Mutating an antibody Fv against an XRE family transcriptional regulator

The target was an XRE family transcriptional regulator: MQSVPPLKLSAARNNAGLTQKEAAEKLGISYQTLSQYERNPSGVKLGMLQKMSELYGIPIEFIFFK

The starting Fv, numbered sequentially along its heavy (H:) and light (L:) chains, was: VH: EVKLVESGGGLVKLGGSLKLSCAASGFTSGSNVMSWVRQTPEKRLELVAAINLTTGKIYYPDTVKGLFTISRDNAKNTLYLQMSRLKSEDTALYYCTRLITDTSRGRYDSYWGQGTSVTVSS VL: DIVLTQSTSSLSASLGDRVTITCRASQDVLIFLSWYQQRPDGTVKLLIYYISFLASGVPSRFSGSGSGTDYSLTITNLEQEDIATYFCQQYNLGGKSTFGGGTKLEIK

Structure prediction before any mutation:
Amino acid sequence: MQSVPPLKLSAARNNAGLTQKEAAEKLGISYQTLSQYERNPSGVKLGMLQKMSELYGIPIEFIFFK
Amino acid sequence: EVKLVESGGGLVKLGGSLKLSCAASGFTSGSNVMSWVRQTPEKRLELVAAINLTTGKIYYPDTVKGLFTISRDNAKNTLYLQMSRLKSEDTALYYCTRLITDTSRGRYDSYWGQGTSVTVSS
Amino acid sequence: DIVLTQSTSSLSASLGDRVTITCRASQDVLIFLSWYQQRPDGTVKLLIYYISFLASGVPSRFSGSGSGTDYSLTITNLEQEDIATYFCQQYNLGGKSTFGGGTKLEIK
């Protein structure tokens, strides 16, 4: 098991080739809500992180913040 | 089982055009990026086109933008590379590649075909 | 664009040896660094993804490590079938990627 620092949500989205607007649409939230999540990921609920993990193609353990 | 078979390479004159094909079989679910990567005579690997089949996003490096076009035929599960205004530096072995990721199944697989050779001559 | 530099282009070692191949990135590539093996017949296989994750079917004598801009592929108990050229790659799912220049491994 390798320990790595968490990725920023914006880095995971950028790796998927998605803009904030494109990602927000696919996640079912507003662009403003996604921008807020990227600035303050600790407030993002687990269900939304799971959606992001699936959309961005990144295992959730790389984007989970306490 | 995922399998990639390239075809369409050959000898072509400077300024000419050529269309490469990549037949893909064995596809399953997940995020899916297909690409064309060429290996030059100096053995360097260069991405020349990519398409994310899940999002529809397409990428070209500046060296081939406007000259190469990636496309697909979903019914035939075939990826194409249309090359135009070919130059001597386009001489290479052209690989088709496929990256499949599925975070729910822990899948991360990268597949490469055998390559199809393109030689650009004067 | 991100430039990947493999400072050693060719490397000779004996069967059973431990070898380390390095890759330096022009900027931090986070977790998006992979290693590929290209055999003399031209076949290409993924060895390592996310810096250190072993790809399916790859022997455990292969391992990857690194962070920031400095990355390594290590092969232990070198075997004859390990004669190949090894490439590092940085990539994203938007399709953009670059490759290192390759390190050719020969068994003496």

Every structure and binding outcome here was predicted, and none was measured.

The first step was L:L93Q in CDR-L3. L:Leu93 made a backbone-to-backbone hydrogen bond with target Asn15 and rested against target Gly57. With the starting design as the baseline, the mutation left predicted affinity about level. Glutamine kept that bond, added backbone hydrogen bonding to Asn15, and lay against target Asn15 and Ala16 instead of Gly57. This looked like an even trade, and the starting design remained the current lead.

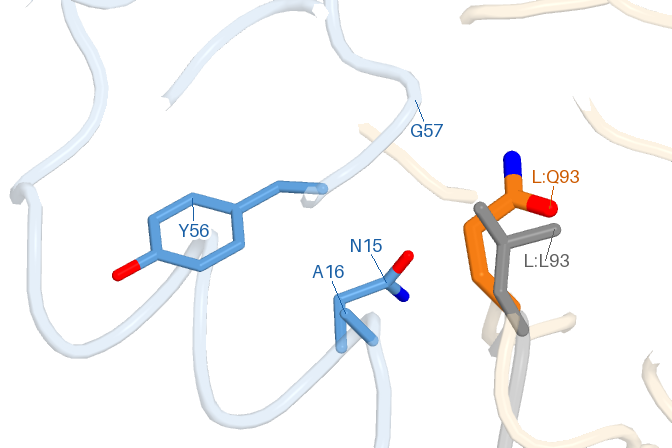
L:L93Q, with the old side chain gray, the new one orange, and target Asn15, Ala16, Tyr56 and Gly57 blue. Here and below, any dashes link polar atoms that lie close in one sampled model; the text goes by what most predictions agree on, which may be fewer bonds.

Next came L:F53Y/L:L93H/L:G94N. L:Phe53 touched target Phe62, while L:Leu93 and L:Gly94 both bonded to the backbone of target Asn15. The variant was predicted to bind about as strongly as the current lead and was not kept. Tyrosine still met Phe62, histidine still reached target Gly57, and the backbone bonds survived. Main-chain bonds need no particular side chain, which probably explained the tolerance in CDR-L3.

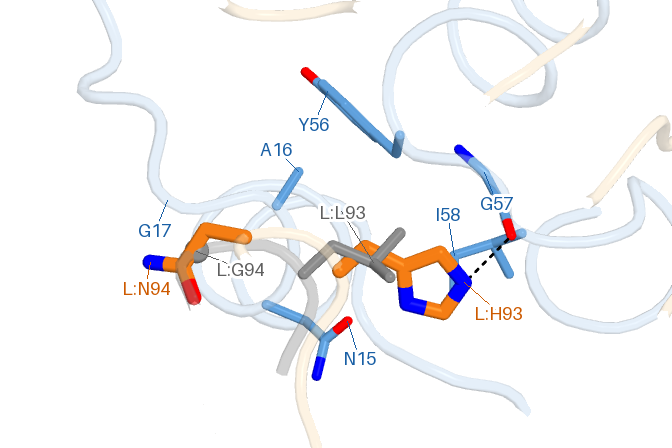
L:L93H and L:G94N with target Asn15, Ala16, Gly17, Tyr56, Gly57 and Ile58.

H:N52A shortened a CDR-H2 asparagine that had no persistent contact with the target. In the model, this variant bound about as tightly as the current lead, which stayed in place. Alanine made no lasting contact either, so the amide had apparently contributed little.

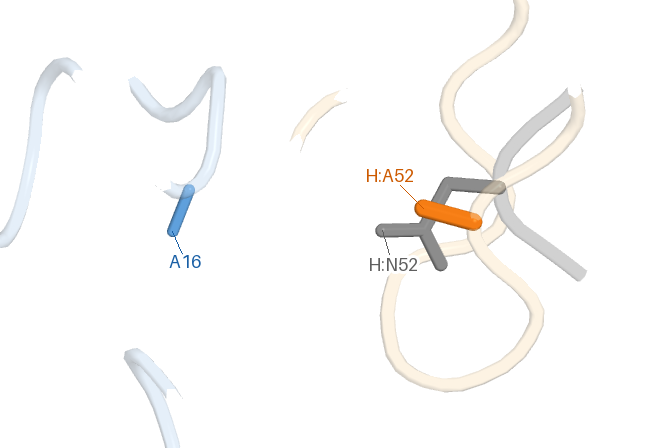
H:N52A near target Ala16.

L:F32K replaced a CDR-L1 ring that lay against target Leu7, Asn15 and Ile58. Relative to the current lead, it lowered predicted affinity sharply. No reliable binding arrangement emerged, so there were no new contacts to inspect. The likely cost was losing an aromatic surface and bringing a charge to two aliphatic side chains, which could not compensate it for shedding water.

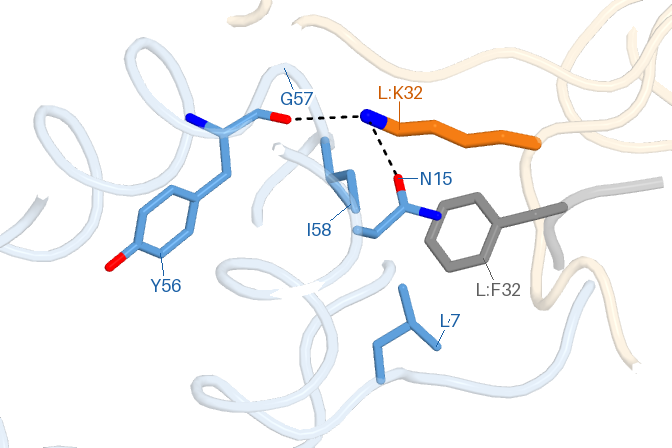
L:F32K with target Leu7, Asn15, Tyr56, Gly57 and Ile58.

L:Y91H changed a CDR-L3 tyrosine whose backbone hydrogen-bonded to target Asn15. Computed binding was about as strong as that of the current lead, and the mutation was set aside. Histidine only grazed Asn15, suggesting that neither the phenol ring nor this particular bond was essential.

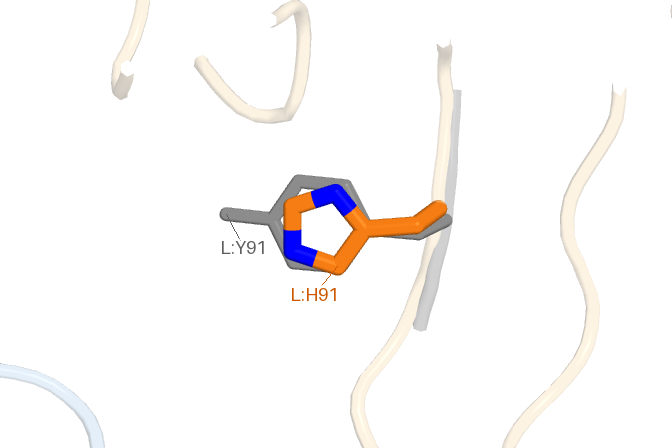
L:Y91H, with no target residue close enough to be drawn.

L:F32L put a leucine where L:Phe32 met target Leu7, Asn15 and Ile58. This variant was expected to bind less tightly than the current lead. Leucine retained only the Asn15 contact, and L:Tyr91 lost its backbone bond to that residue. In CDR-H3, H:Thr103 gained a hydrogen bond to target Glu54, but H:Asp102 came close to the same negative charge. Hydrophobicity alone seemed insufficient at L:32, where the ring's reach probably mattered too.

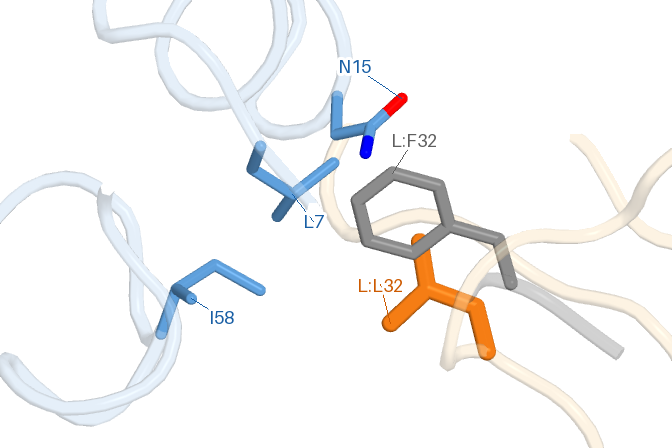
L:F32L with target Leu7, Asn15 and Ile58.

The next step combined H:S31H/H:T101I/L:S52I. Neither H:Ser31 in CDR-H1 nor H:Thr101 in CDR-H3 touched the target consistently, while L:Ser52 in CDR-L2 hydrogen-bonded to target Gln2. Together the mutations raised predicted affinity, and the variant became the current lead.

H:His31 lay against target Leu55 and bonded to its backbone, H:Ile101 covered target Gly57, and L:Ile52 exchanged the serine's bond for packing against target Ser3 and Val4. L:Ile51 also reached Val4, and L:Leu93 shifted from Gly57 to target Ala16. Larger side chains had plausibly filled unused space around the interface, though no single mutation could be given the credit.

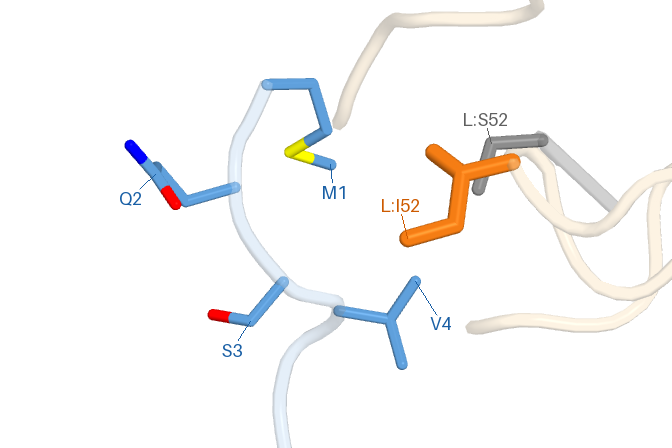
L:S52I with target Met1, Gln2, Ser3 and Val4.

On that background came H:T55H/L:L30Y/L:L93R. H:Thr55 touched target Leu18, L:Leu30 touched target Leu7, and L:Leu93 bonded to target Asn15 while resting on Ala16. The variant was predicted to bind less strongly than the current lead and was dropped.

H:His55 kept Leu18, reached target Lys26 and bonded to the Ala16 backbone, and L:Tyr30 stayed on Leu7. L:Arg93 bonded to Asn15 and the backbone of target Tyr56 and leaned on Ile58. H:Lys57 gained contacts too, while L:Ile51 lost target Val4. So many gains did not readily explain the decline. Arginine's charge beside Ile58 may have been costly, but the mutations were not tested separately.

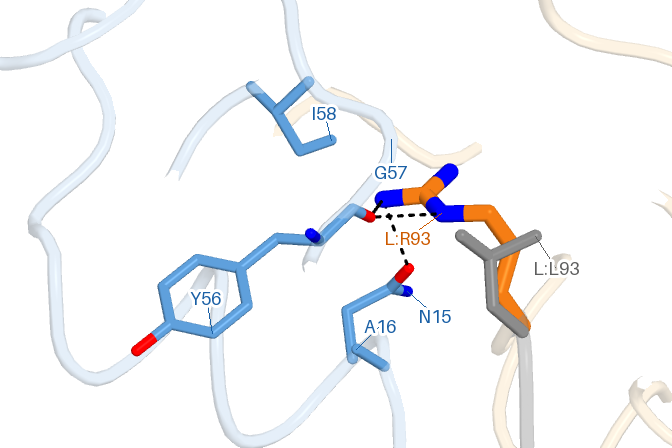
L:L93R with target Asn15, Ala16, Tyr56, Gly57 and Ile58.

L:Y91N replaced a tyrosine that, in the current lead, only brushed target Asn15. The modelled variant bound more tightly, and the mutation was carried forward. Asparagine was just as marginal a partner for Asn15, and L:Leu93 lost its packing against target Ala16, so the contacts did not account for the gain. An effect on the shape of the loop was one possibility.

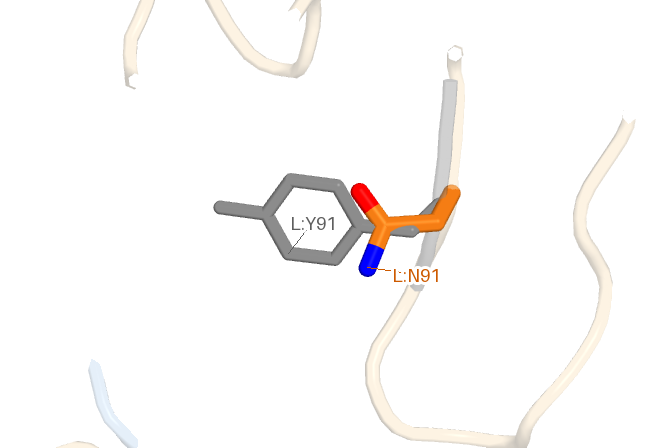
L:Y91N, with no target residue near enough to appear.

L:I52E placed an acid where isoleucine ran along target Gln2, Ser3 and Val4. Predicted affinity stayed near that of the current lead, which was retained. Glutamate kept only the Val4 contact. Its methylene groups may have supplied enough packing while the carboxylate remained in water.

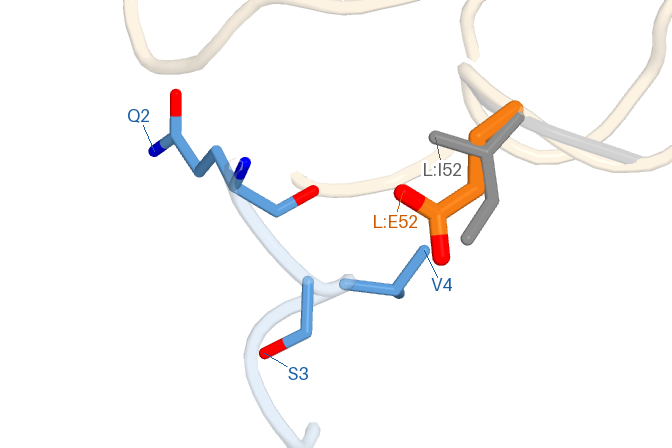
L:I52E with target Gln2, Ser3 and Val4.

H:I101H changed the CDR-H3 residue covering target Gly57. Binding was computed to be weaker than for the current lead. Histidine stayed on Gly57, hydrogen-bonded to its backbone and reached target Pro59, but L:Phe53 lost a contact it had acquired with target Val4. Perhaps the new bond did not repay the desolvation of a polar ring, or the ring nudged the target away from CDR-L2.

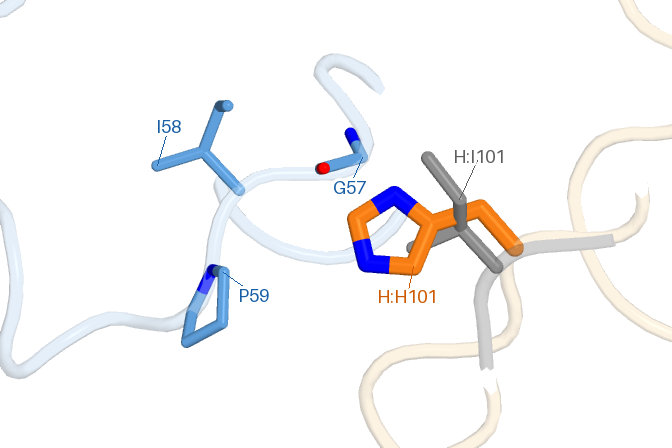
H:I101H with target Gly57, Ile58 and Pro59.

L:L30E altered a CDR-L1 leucine that leaned on target Leu7. The variant was expected to bind about as tightly as the current lead and was not adopted. Glutamate still met Leu7, although L:Phe53 again lost target Val4, so that loss did not necessarily carry a penalty. L:30 was probably exposed enough to accommodate a charge.

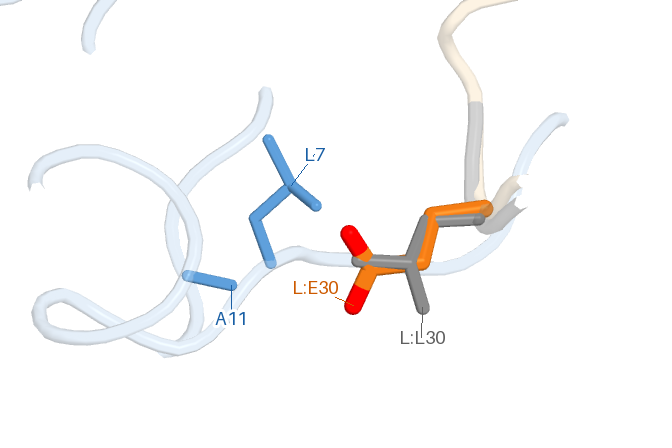
L:L30E with target Leu7 and Ala11.

L:I52W introduced an indole in place of the isoleucine alongside target Gln2, Ser3 and Val4. Against the current lead, it lowered predicted affinity. Tryptophan touched Gln2, Val4 and Pro5, while L:Ile31 lost its own contact with Val4. Since glutamate had been tolerated here, bulk that disturbed neighbouring packing seemed a likelier cause than the loss of isoleucine itself.

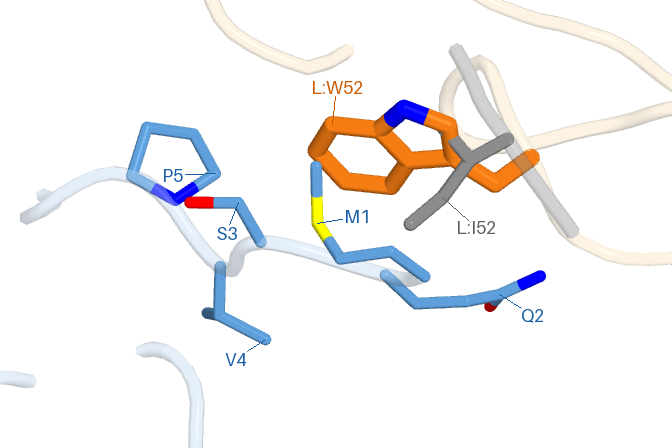
L:I52W with target Met1, Gln2, Ser3, Val4 and Pro5.

L:N92R changed a CDR-L3 asparagine that sat against target Asn15. The variant was predicted to bind more strongly and became the current lead. L:Arg92 hydrogen-bonded to Asn15 through its backbone, as did L:Asn91 in this design. The arginine formed no salt bridge with the target, so the benefit more likely came from how the loop presented its main chain than from charge pairing.

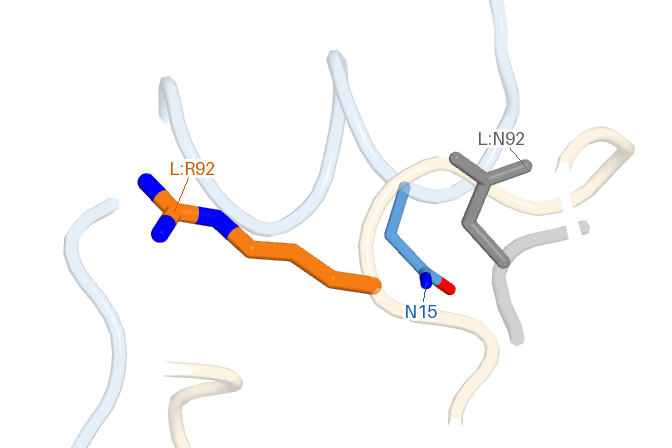
L:N92R with target Asn15, the old binder laid onto the new pose.

L:Y50F removed the hydroxyl from a CDR-L2 tyrosine resting on target Phe62. It kept predicted affinity at about the baseline, and the current lead stood. The ring still met Phe62, and H:His31 gained a bond to the backbone of target Glu54. The tyrosine's bond to the target Gly57 backbone, present in the starting design, had already gone, so the hydroxyl probably had little left to contribute.

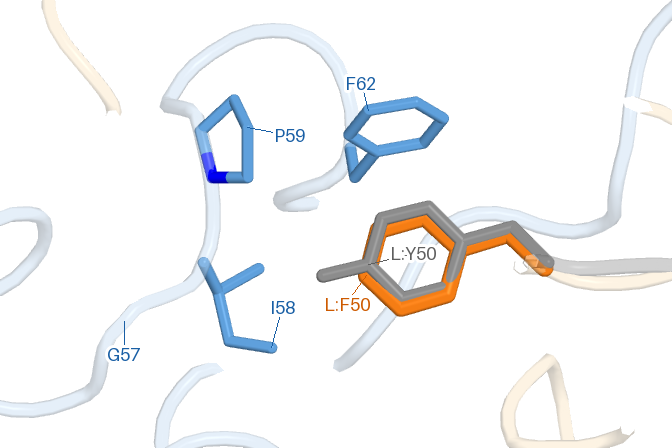
L:Y50F with target Gly57, Ile58, Pro59 and Phe62.

L:I31E/L:Y50F/L:N91I involved all three light-chain loops. L:Ile31 nestled among target Val4, Pro5, Leu7 and Phe62, L:Tyr50 touched Phe62, and the L:Asn91 backbone bonded to target Asn15. In the model, this variant bound far less tightly than the current lead.

L:Glu31 held only Val4, L:Phe50 stayed on Phe62, and L:Ile91 scarcely reached Asn15. L:Leu30 lost Leu7, L:Ile51 lost Val4 and L:Arg92 lost its Asn15 bond, and new heavy-chain contacts evidently did not compensate. L:Y50F alone had been neutral, which pointed to the other two mutations. A carboxylate in a hydrophobic patch was the natural suspect, though L:N91I could have contributed.

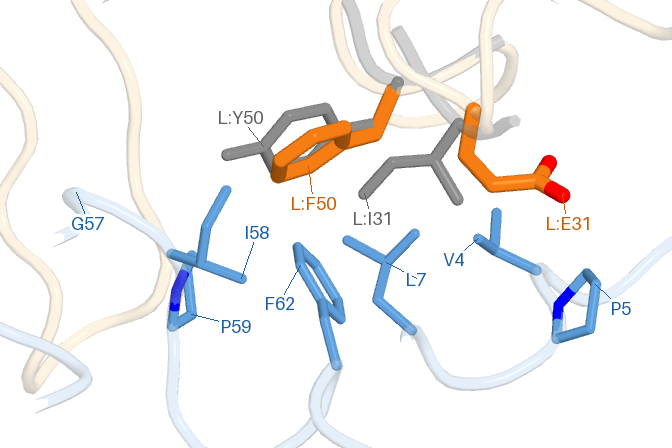
L:I31E and L:Y50F with target Val4, Pro5, Leu7, Gly57, Ile58, Pro59 and Phe62.

H:T55E replaced the CDR-H2 threonine lying against target Leu18. It reduced predicted affinity relative to the current lead. Glutamate still touched Leu18, but H:Lys57 left that residue and gained a bond to the backbone of target Gly17. Farther away, L:Ile31 lost target Pro5 and L:Phe53 lost Val4. An acid may have been ill suited beside a leucine and near the salt bridge between H:Lys57 and target Glu22.

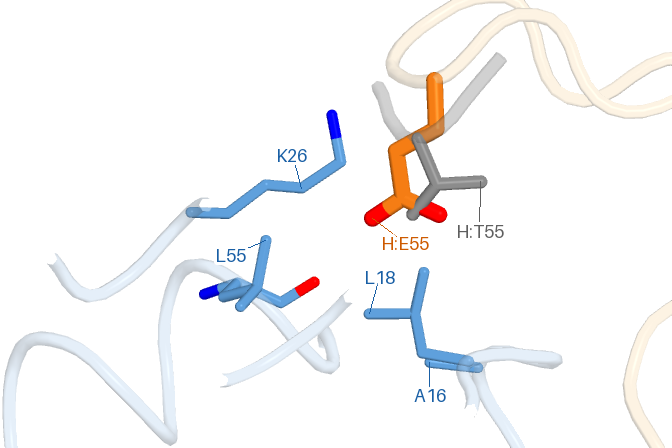
H:T55E with target Ala16, Leu18, Lys26 and Leu55.

H:H31Y/L:N91Y/L:L93Y introduced three tyrosines. H:His31 bonded to the backbone of target Leu55 and touched Tyr56 and Gly57, L:Asn91 bonded to target Asn15, and L:Leu93 only skimmed Asn14 and Asn15. Computed binding was about as strong as for the current lead, and the mutations were not kept. H:Tyr31 lay across Leu55, Tyr56 and Gly57 without the hydrogen bond, L:Tyr91 kept the backbone bond, and L:Tyr93 settled on Asn14, while L:Phe53 lost target Val4. Small gains and losses may have cancelled.

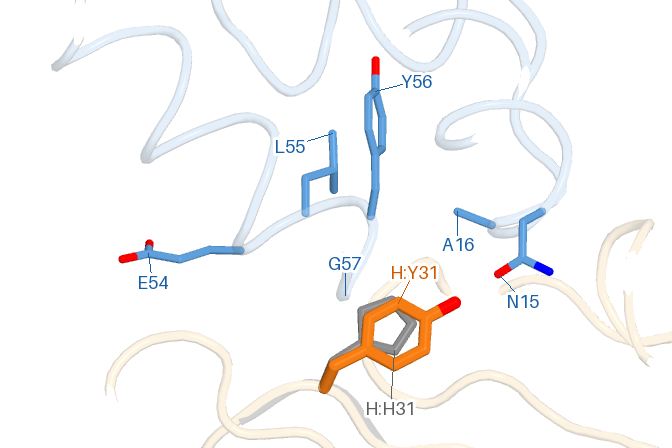
H:H31Y with target Asn15, Ala16, Glu54, Leu55, Tyr56 and Gly57.

The best design overall carried H:S31H/H:T101I/L:S52I/L:Y91N/L:N92R. It was predicted to bind far more strongly than the starting Fv, with a confidently modelled interface, and its sequence was: VH: EVKLVESGGGLVKLGGSLKLSCAASGFTSGHNVMSWVRQTPEKRLELVAAINLTTGKIYYPDTVKGLFTISRDNAKNTLYLQMSRLKSEDTALYYCTRLIIDTSRGRYDSYWGQGTSVTVSS VL: DIVLTQSTSSLSASLGDRVTITCRASQDVLIFLSWYQQRPDGTVKLLIYYIIFLASGVPSRFSGSGSGTDYSLTITNLEQEDIATYFCQQNRLGGKSTFGGGTKLEIK

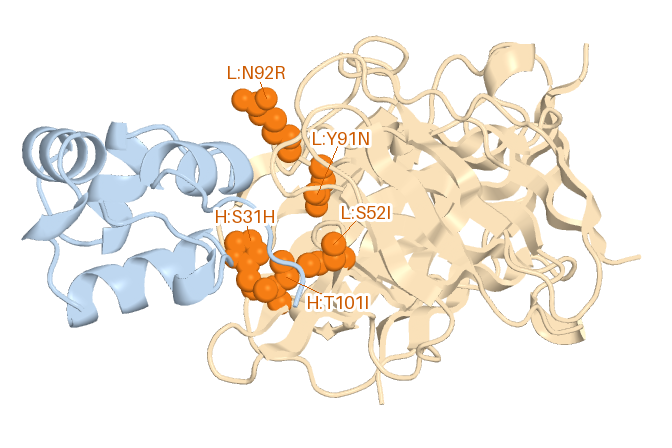
The whole final complex, with the target pale blue, the binder pale orange, and side chains that differ from the start as orange spheres.

Taken together, the predictions favored a hydrophobic light-chain surface over target Val4, Pro5, Leu7, Ile58 and Phe62. The clearest preference was for phenylalanine at L:32, where leucine fell short and lysine fared far worse. Isoleucine at L:31 also appeared important, though it was never changed alone. Aromatic rings at L:50 and L:53 served against Phe62 with or without a hydroxyl. Target Asn15 was held largely by the CDR-L3 main chain, with asparagine favored at L:91 and arginine at L:92, while L:93 accepted several uncharged side chains.

Around that core, the predictions favored H:His31, H:Ile101 and L:Ile52 as a set, covering target Leu55 to Gly57 and the target's N-terminal residues. The best design also retained H:Thr103 against target Gly57 to Pro59, H:Thr55 against Leu18, and H:Lys57 paired with Glu22. Glutamate was tolerated at L:30 and L:52 but disfavored at H:55 and probably at L:31. The predictions also argued against tryptophan at L:52 and histidine at H:101, and against assuming that extra hydrogen bonds would improve a design.